# Fitting a minibinder to a CinA C-terminal domain-containing protein

The target is a CinA C-terminal domain-containing protein from Exobasidiomycetes, possibly just one domain of it.

Target sequence: MSTVGNIPQELLDRIVQGLKSLGDKTVAVGESSSGGLISAALLGVDGAGAWYKGGGVLYTKESRVSWAGWTEADLRNYRGPTDAVVSGLAESVAKQLGADYAVGESGIAGPHGIGRRLPAGFTCVAVSRPQGRAFTRVIRTGSEDRVQNMHRFALEGLTLLAEVLESDLKDAQGGARSKL

Starting minibinder, 76 residues: PTPEQAELNREYEEENGKANAVLHALWAAHAIARKNAKSKRGKQTVKELEEMIFAQLDKIDALIAEQEERVRRWAQ

In silico complex, binder last:
């Protein structure tokens, strides 16, 4: 079985099982430098229409204003990819599409970054949840290869999604047993 | 908010907006300088712009931190 973006099949299986086990939960995607690879990897799974609510490639300021609820204040205050930016992208698409979970991503695929503080291969990923705070992670691939970074960013966003789903499942199962 | 709190918020928004405008201008200058940097001198100019960007980000972080502390005090 081939996958889009060289995403391990077992990672996609973890995501689908997590969504099902949590009560047939749904997911949306607000990605940027991954170029649509997060959505494409999810849509490569047969039956994705049951749980994939939609997504956007929110790469430009225009797309974030038009599709992610960005305001003139967001544009004015934007200072590069951050945990707050990607949490907001995830939460916005989740809200607009009525999804339980969402993946947000924003980074710098390269080959050019801005010095060592914002290098090529830098990205932030987020997963928003129906309850609780979004989880975020900063990734530094160390690569200046633009296309390799796009694939790596998608992998990291999907990895965080799987981990968050599994963590929430553990909490739900542990909490239920504790209360019995 | 009180009239005093509202005035301080307006002053913050103005100062933060100016600082971000400088940051965005530095980003534009860096992009241009990077495309044209072929010499050692040109590459040094790119590096100098990067240091200016980092200093500007630190300034904006300080403005945000001051405003967040002010707002926390108002909530008490």
């Amino acid at each position: 079985m081939s996958t889009v973006g060289n995403i391990p099949q077992e990672l996609l299986d973890r995501i689908v099982q997590g969504l099902k086990s949590l009560g047939d939960k749904t997911v949306a995607v607000g990605e940027s430098s991954s170029g649509g690879l997060i959505s494409a990897a999810l849509l490569g799974v047969d039956g994705a229409g049951a749980w994939y609510k939609g997504g956007g490639v929110l790469y430009t300021k225009e797309s974030r204003v038009s599709w992610a609820g960005w305001t003139e204040a967001d544009l004015r205050n934007y200072r590069g990819p951050t945990d707050a930016v990607v949490s907001g992208l995830a939460e916005s698409v989740a809200k607009q599409l009525g999804a339980d979970y969402a993946v947000g991503e924003s980074g710098i695929a390269g080959p050019h970054g801005i010095g060592r503080r914002l290098p090529a291969g830098f990205t932030c990923v987020a997963v928003s949840r129906p309850q609780g705070r979004a989880f975020t992670r900063v990734i530094r691939t160390g690569s200046e290869d633009r296309v390799q970074n796009m694939h790596r960013f998608a992998l990291e966003g999907l990895t965080l999604l799987a981990e968050v789903l599994e963590s929430d499942l553990k909490d739900a199962q542990g909490g239920a047993r504790s209360k019995l | 908010p009180t009239p005093e709190q509202a005035e301080l918020n307006r002053e913050y928004e103005e100062e933060n907006g100016k600082a971000n405008a400088v940051l965005h201008a530095l980003w534009a200058a860096h992009a241009i300088a990077r495309k044209n940097a072929k010499s050692k001198r040109g590459k040094q100019t790119v590096k100098e712009l990067e240091e200016m960007i980092f200093a500007q980000l630190d300034k904006i972080d300080a403005l945000i931190a001051e405003q967040e502390e002010r707002v926390r005090r108002w909530a008490q």

The site joins two stretches of the target. One runs from helical L75, R76 and N77 into loop residues Y78, R79 and G80. The other is a loop from H112 to L118 that includes hydrophobic I114 and positively charged R116 and R117. The binder's helix 1 mostly faces the first stretch, and helix 2 mostly the second.

No experiments stand behind these structures and binding outcomes; all are computed predictions. Each variant is made from, and compared with, the best design so far.

## The ring side chains of helix 1

Binder W27 rests against target Y78, R79 and G80. Does W27F make the binder stickier?

Prediction: Yes, stickier. F27 keeps target R79 and trades Y78 and G80 for I114, so the smaller ring may fit better between the two stretches. W27F is carried forward.

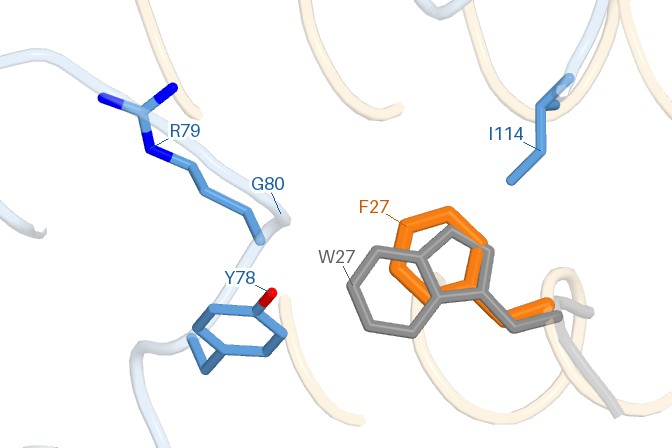
W27F beside target Y78, R79, G80 and I114, with the old side chain gray, the new one orange and target residues blue. These views use one predicted model apiece and draw its polar contacts as dashes; some don't hold up in repeat predictions, and the text doesn't count them.

Binder H24 leans on target R76 and hydrogen-bonds to the backbone of Y78. Is H24F likely to harm binding?

Prediction: Yes, likely very harmful. No reliable bound arrangement emerges, and H24 stays. Phenylalanine has a ring but lacks histidine's nitrogens, so losing the hydrogen bond is a plausible cause.

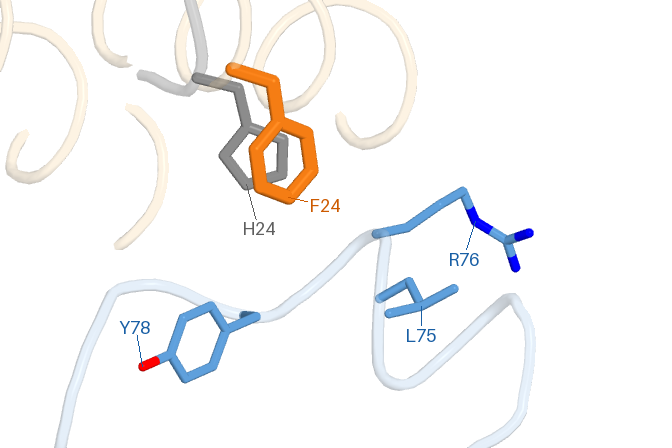
H24F with target L75, R76 and Y78.

## The edge near target N77 and R79

Binder I64, on helix 2, only grazes target R79. What happens to binding in the I64L variant?

Prediction: It likely stays put. L64 grazes the same arginine, and swapping similar hydrophobic residues at the margin probably matters little. The variant is not adopted.

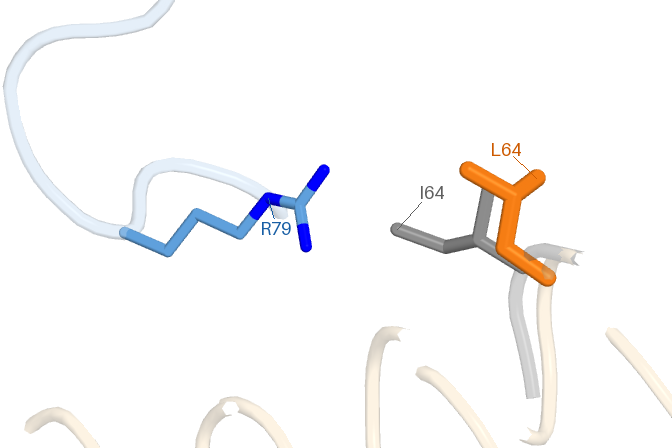
I64L with target R79.

Binder N20, on helix 1, lies against target R76 and N77. On helix 2, I64 skims target R79 and Q67 has no lasting contact. How does binding shift, if at all, with N20M, I64L and Q67H together?

Prediction: It shifts upward. M20 touches target N77, while L64 and H67 make no consistent contact. Binder L57 and D61 lose their contacts with target R117. The contacts do not explain the gain, and no single substitution can be credited. All three are carried forward.

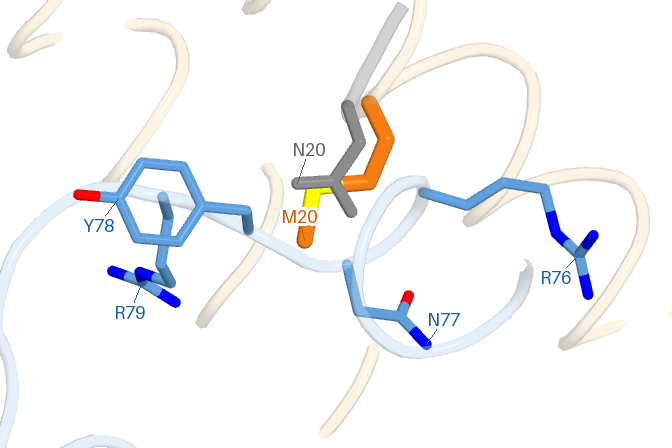
N20M with target R76, N77, Y78 and R79.

## The middle of the binding face

Binder F54, on helix 2, covers target I114, G115, R116 and R117. Would you classify F54L as affinity-enhancing, affinity-reducing or neutral?

Prediction: Affinity-reducing. L54 no longer reaches target R116, and the hydrogen bonds from binder N16 to target N77 and from binder E50 to target G115 disappear. E50 bonds to target H112 instead, and binder L57 and D61 regain target R117, apparently without compensating. Leucine may give up contact with the loop while offering nothing in its place. The substitution is dropped.

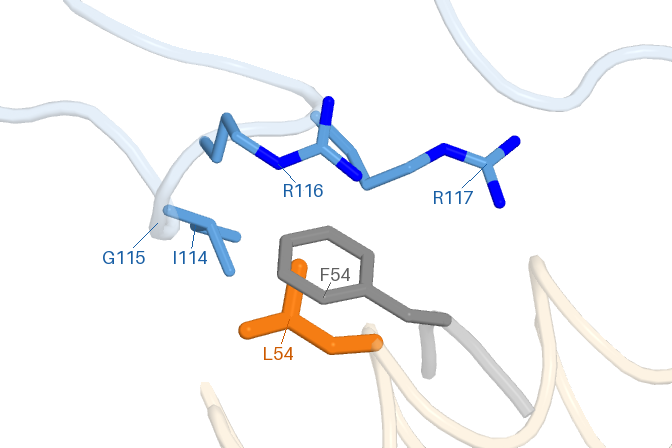
F54L with target I114, G115, R116 and R117.

Binder L23, on helix 1, presses against target R79. Does L23D make the binder stickier?

Prediction: No, far less sticky. The variant has no dependable placement, so L23 stays. An acid beside arginine can look attractive, but arginine also offers a hydrocarbon stem for packing, which short, charged aspartate probably cannot use as leucine does.

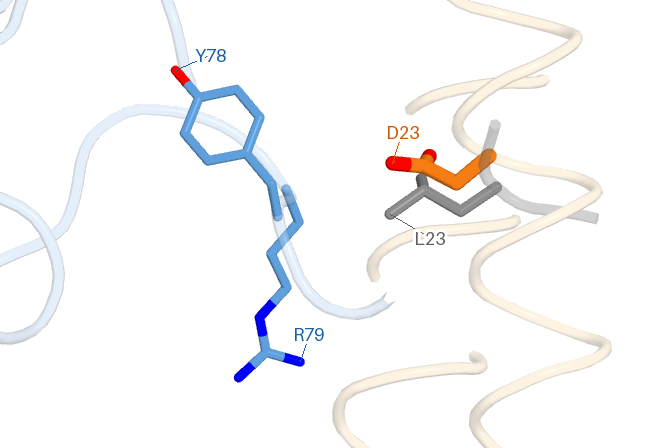
L23D with target Y78 and R79.

## Contacts across both helices

Binder M20 touches target N77, and binder L57 meets target R79. Binder E50 lies along target I114 and G115, hydrogen-bonding to the latter's backbone. Is combining M20Q, E50M and L57N likely to harm binding?

Prediction: Yes, likely severely. The complex is too uncertain for contacts to be read, and the variant is discarded. Two hydrophobic side chains turn polar and a hydrogen-bonding acid is removed; any of these could contribute.

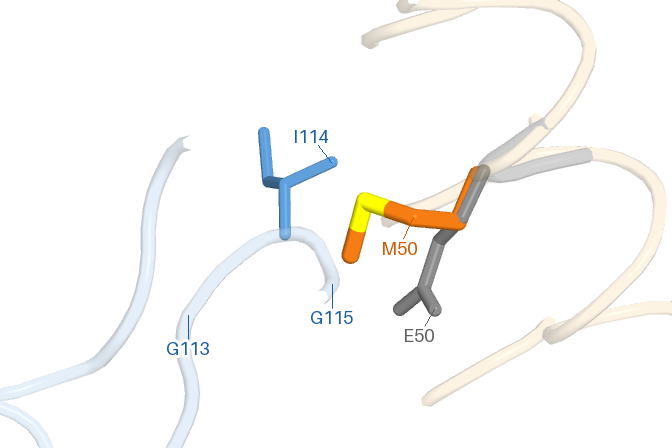
E50M with target G113, I114 and G115, the variant laid onto the earlier design's pose.

Binder N16 hydrogen-bonds to target N77, binder H24 engages target R76 and Y78, and binder F54 spans target I114 to R117. What happens to binding with N16Q, H24T and F54Q?

Prediction: It likely goes down sharply. No convincing complex forms, and none of the three is kept. Given H24F, losing the histidine could be enough, but the effects cannot be separated here.

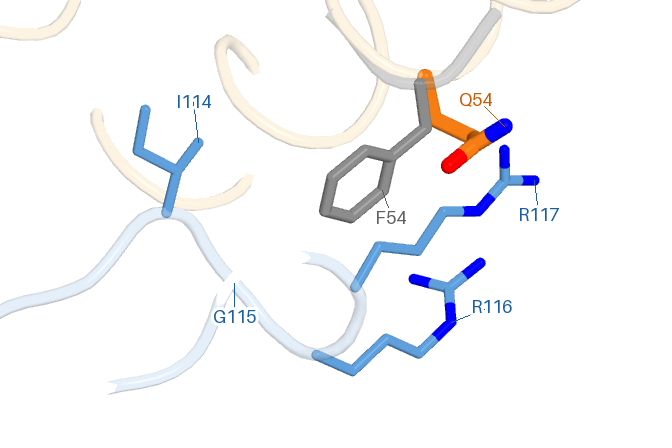
F54Q with target I114, G115, R116 and R117, the variant overlaid on the earlier design's pose.

Binder M20 sits against target N77, while binder L57 and D61 meet target R79 through packing and a salt bridge, respectively. Can you tell how binding shifts with M20T, L57W and D61Q?

Prediction: It shifts far downward. The variant finds no clear position and is set aside. Bulky tryptophan may crowd the interface, neutral glutamine cannot keep the salt bridge, and threonine has less reach than methionine. Which matters most is unknown.

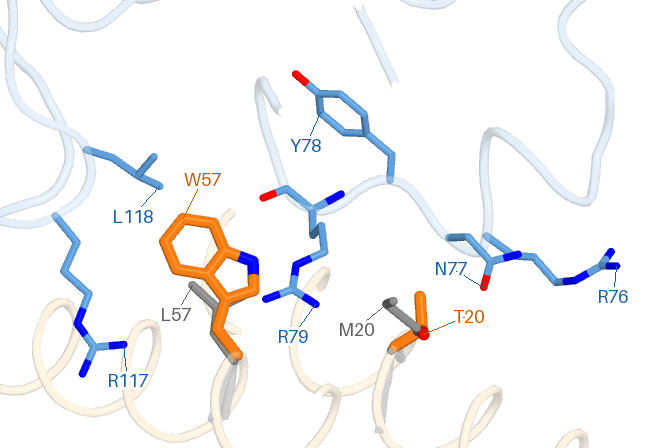
L57W and M20T with target R76, N77, Y78, R79, R117 and L118, the variant laid onto the earlier design's pose.

## Along the target's backbone

Binder H24 still contacts target R76 and bonds to the Y78 backbone. Is H24N affinity-enhancing, affinity-reducing or neutral?

Prediction: Strongly affinity-reducing. There is no trustworthy bound structure, and H24 is retained. Asparagine can hydrogen-bond but is shorter and has no ring. Together with H24F, this suggests that the position needs both histidine's shape and its polar atoms.

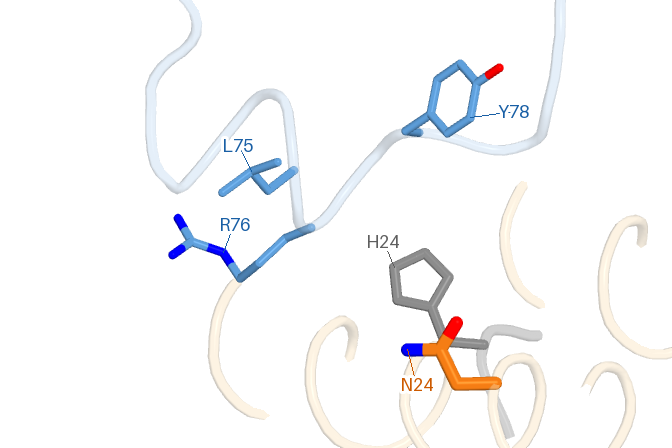
H24N with target L75, R76 and Y78.

Binder F54 lays its ring across the target loop from I114 to R117. Does F54D make the binder stickier?

Prediction: Yes, stickier. D54 contacts target G115, R116 and R117 and hydrogen-bonds to the backbone of both arginines. Binder L57 gains target R117 and L118, and binder M20 gains target R79. Meanwhile, binder E50 loses its bond to target G115, and binder I53 leaves target I114.

Aspartate probably suits this positively charged loop because it can accept hydrogen bonds from backbone NH groups, which neither phenylalanine nor leucine can do. F54D is carried forward.

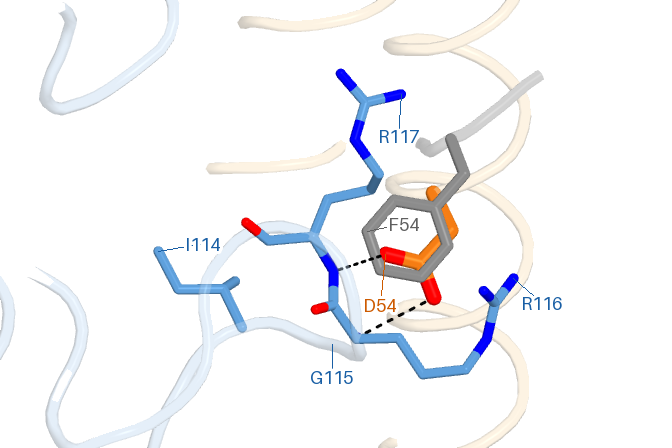
F54D with target I114, G115, R116 and R117.

## Around the acidic face of helix 2

Binder N16 now only brushes target N77, binder E50 rests on target I114 and G115, and binder D61 forms salt bridges with target R79 and R117. Are N16L, E50D and D61N together likely to harm binding?

Prediction: Yes, likely harmful. L16 remains marginal, D50 adds a hydrogen bond to the target's G115 backbone, and N61 hardly reaches either arginine. Binder M20, I53 and L64 gain contact with target Y78, I114 and R79, respectively. The lost salt bridges may outweigh these gains, although D61N is not tested alone. The variant is dropped.

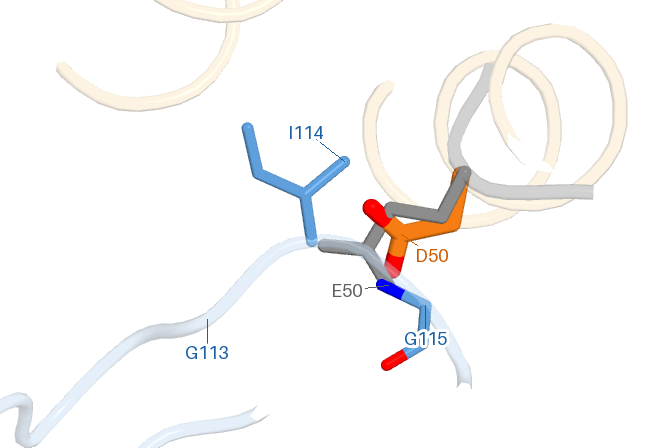
E50D with target G113, I114 and G115.

Binder E50 thus remains beside target I114 and G115. What happens to binding with E50K?

Prediction: It likely goes down. K50 touches the same residues and binder I53 regains target I114, so contacts alone do not explain the decline. A positive charge may be unwelcome near an arginine-bearing loop. E50 stays.

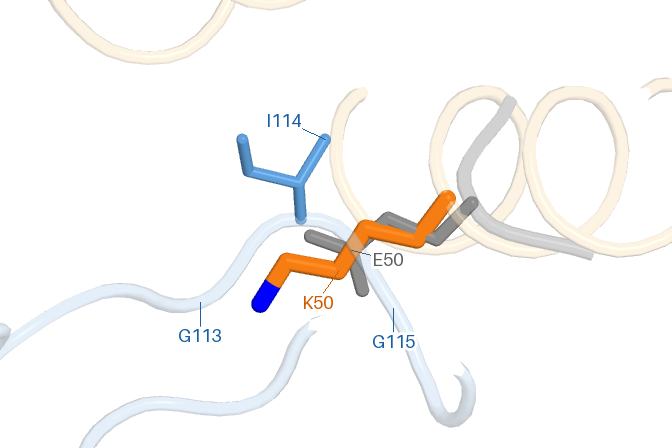
E50K with target G113, I114 and G115.

Binder F27 nestles among target R79, I114 and L118. Binder D54 bonds to the backbone of target R116 and R117, and binder D58 forms a salt bridge with that R117. How does binding shift, if at all, with F27K, D54I and D58E?

Prediction: It shifts steeply downward. No credible placement results, and the variant is rejected. Lysine puts charge where a ring was packed, isoleucine cannot make aspartate's hydrogen bonds, and longer glutamate may misalign the salt bridge. Each is a possible cause.

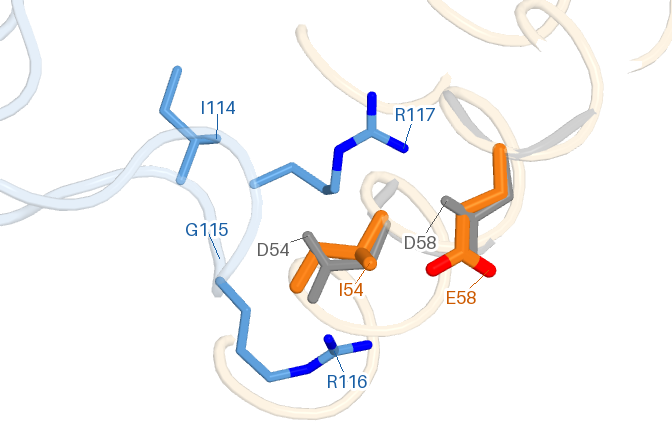
D54I and D58E with target I114, G115, R116 and R117, the variant overlaid on the earlier design's pose.

## Helix 1 beside target N77

Binder M20 reaches both target N77 and R79. Would you call M20E affinity-enhancing, affinity-reducing or neutral?

Prediction: Strongly affinity-reducing. E20 keeps target N77 but loses R79, despite the opposite charges. New contacts from binder I53 to target I114 and from binder I60 to target R79 do not rescue it. Methionine's flexible, nonpolar chain probably suits this spot better than a charged group that prefers water. M20 stays.

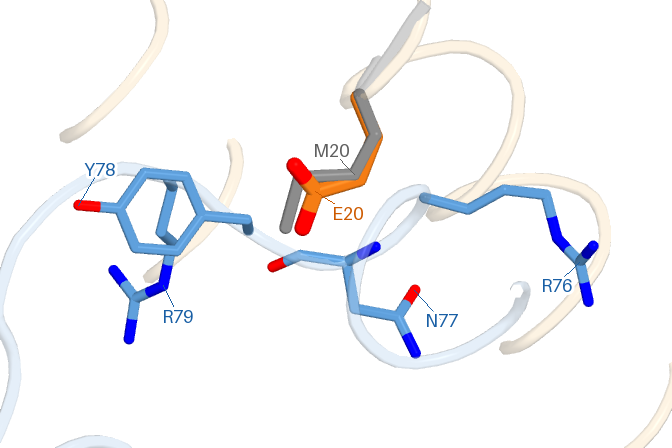
M20E with target R76, N77, Y78 and R79.

## The whole interface

The best design overall carries N20M, W27F, F54D, I64L and Q67H. It is predicted to bind far better than the starting design, and its interface is modelled with confidence.

Final sequence: PTPEQAELNREYEEENGKAMAVLHALFAAHAIARKNAKSKRGKQTVKELEEMIDAQLDKIDALLAEHEERVRRWAQ

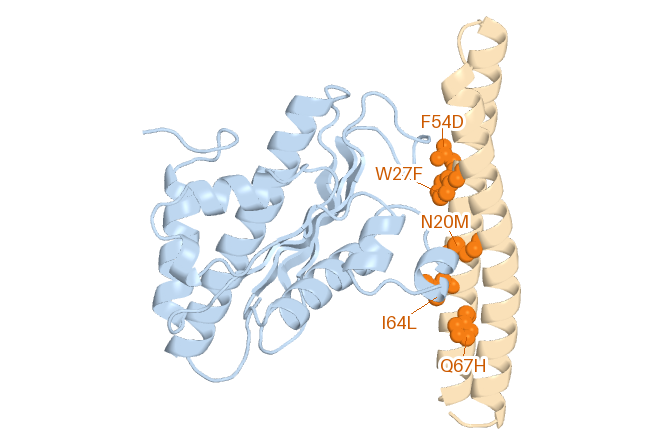
The final complex, with the target pale blue, the binder pale orange and side chains that differ from the start as orange spheres.

On binder helix 1, the predictions favor nonpolar packing around target R79: methionine at 20, leucine at 23 and phenylalanine at 27. They favor histidine at 24, bonded to the target's Y78 backbone. Binder H30 and R34 touch target I114 and H112, respectively, but are untested.

On binder helix 2, they favor aspartate at 54 to hold the backbone of target R116 and R117, and glutamate over lysine at 50. Hydrophobic L57 and the salt-bridging D58 and D61 complete the binder's face, though these are varied only in combinations.

The predictions argue against replacing binder H24, placing leucine at 54 or lysine at 50, and putting acids at 20 or 23. Even on this arginine-rich site, they favor negative charge along helix 2 while keeping the packing residues of helix 1 nonpolar.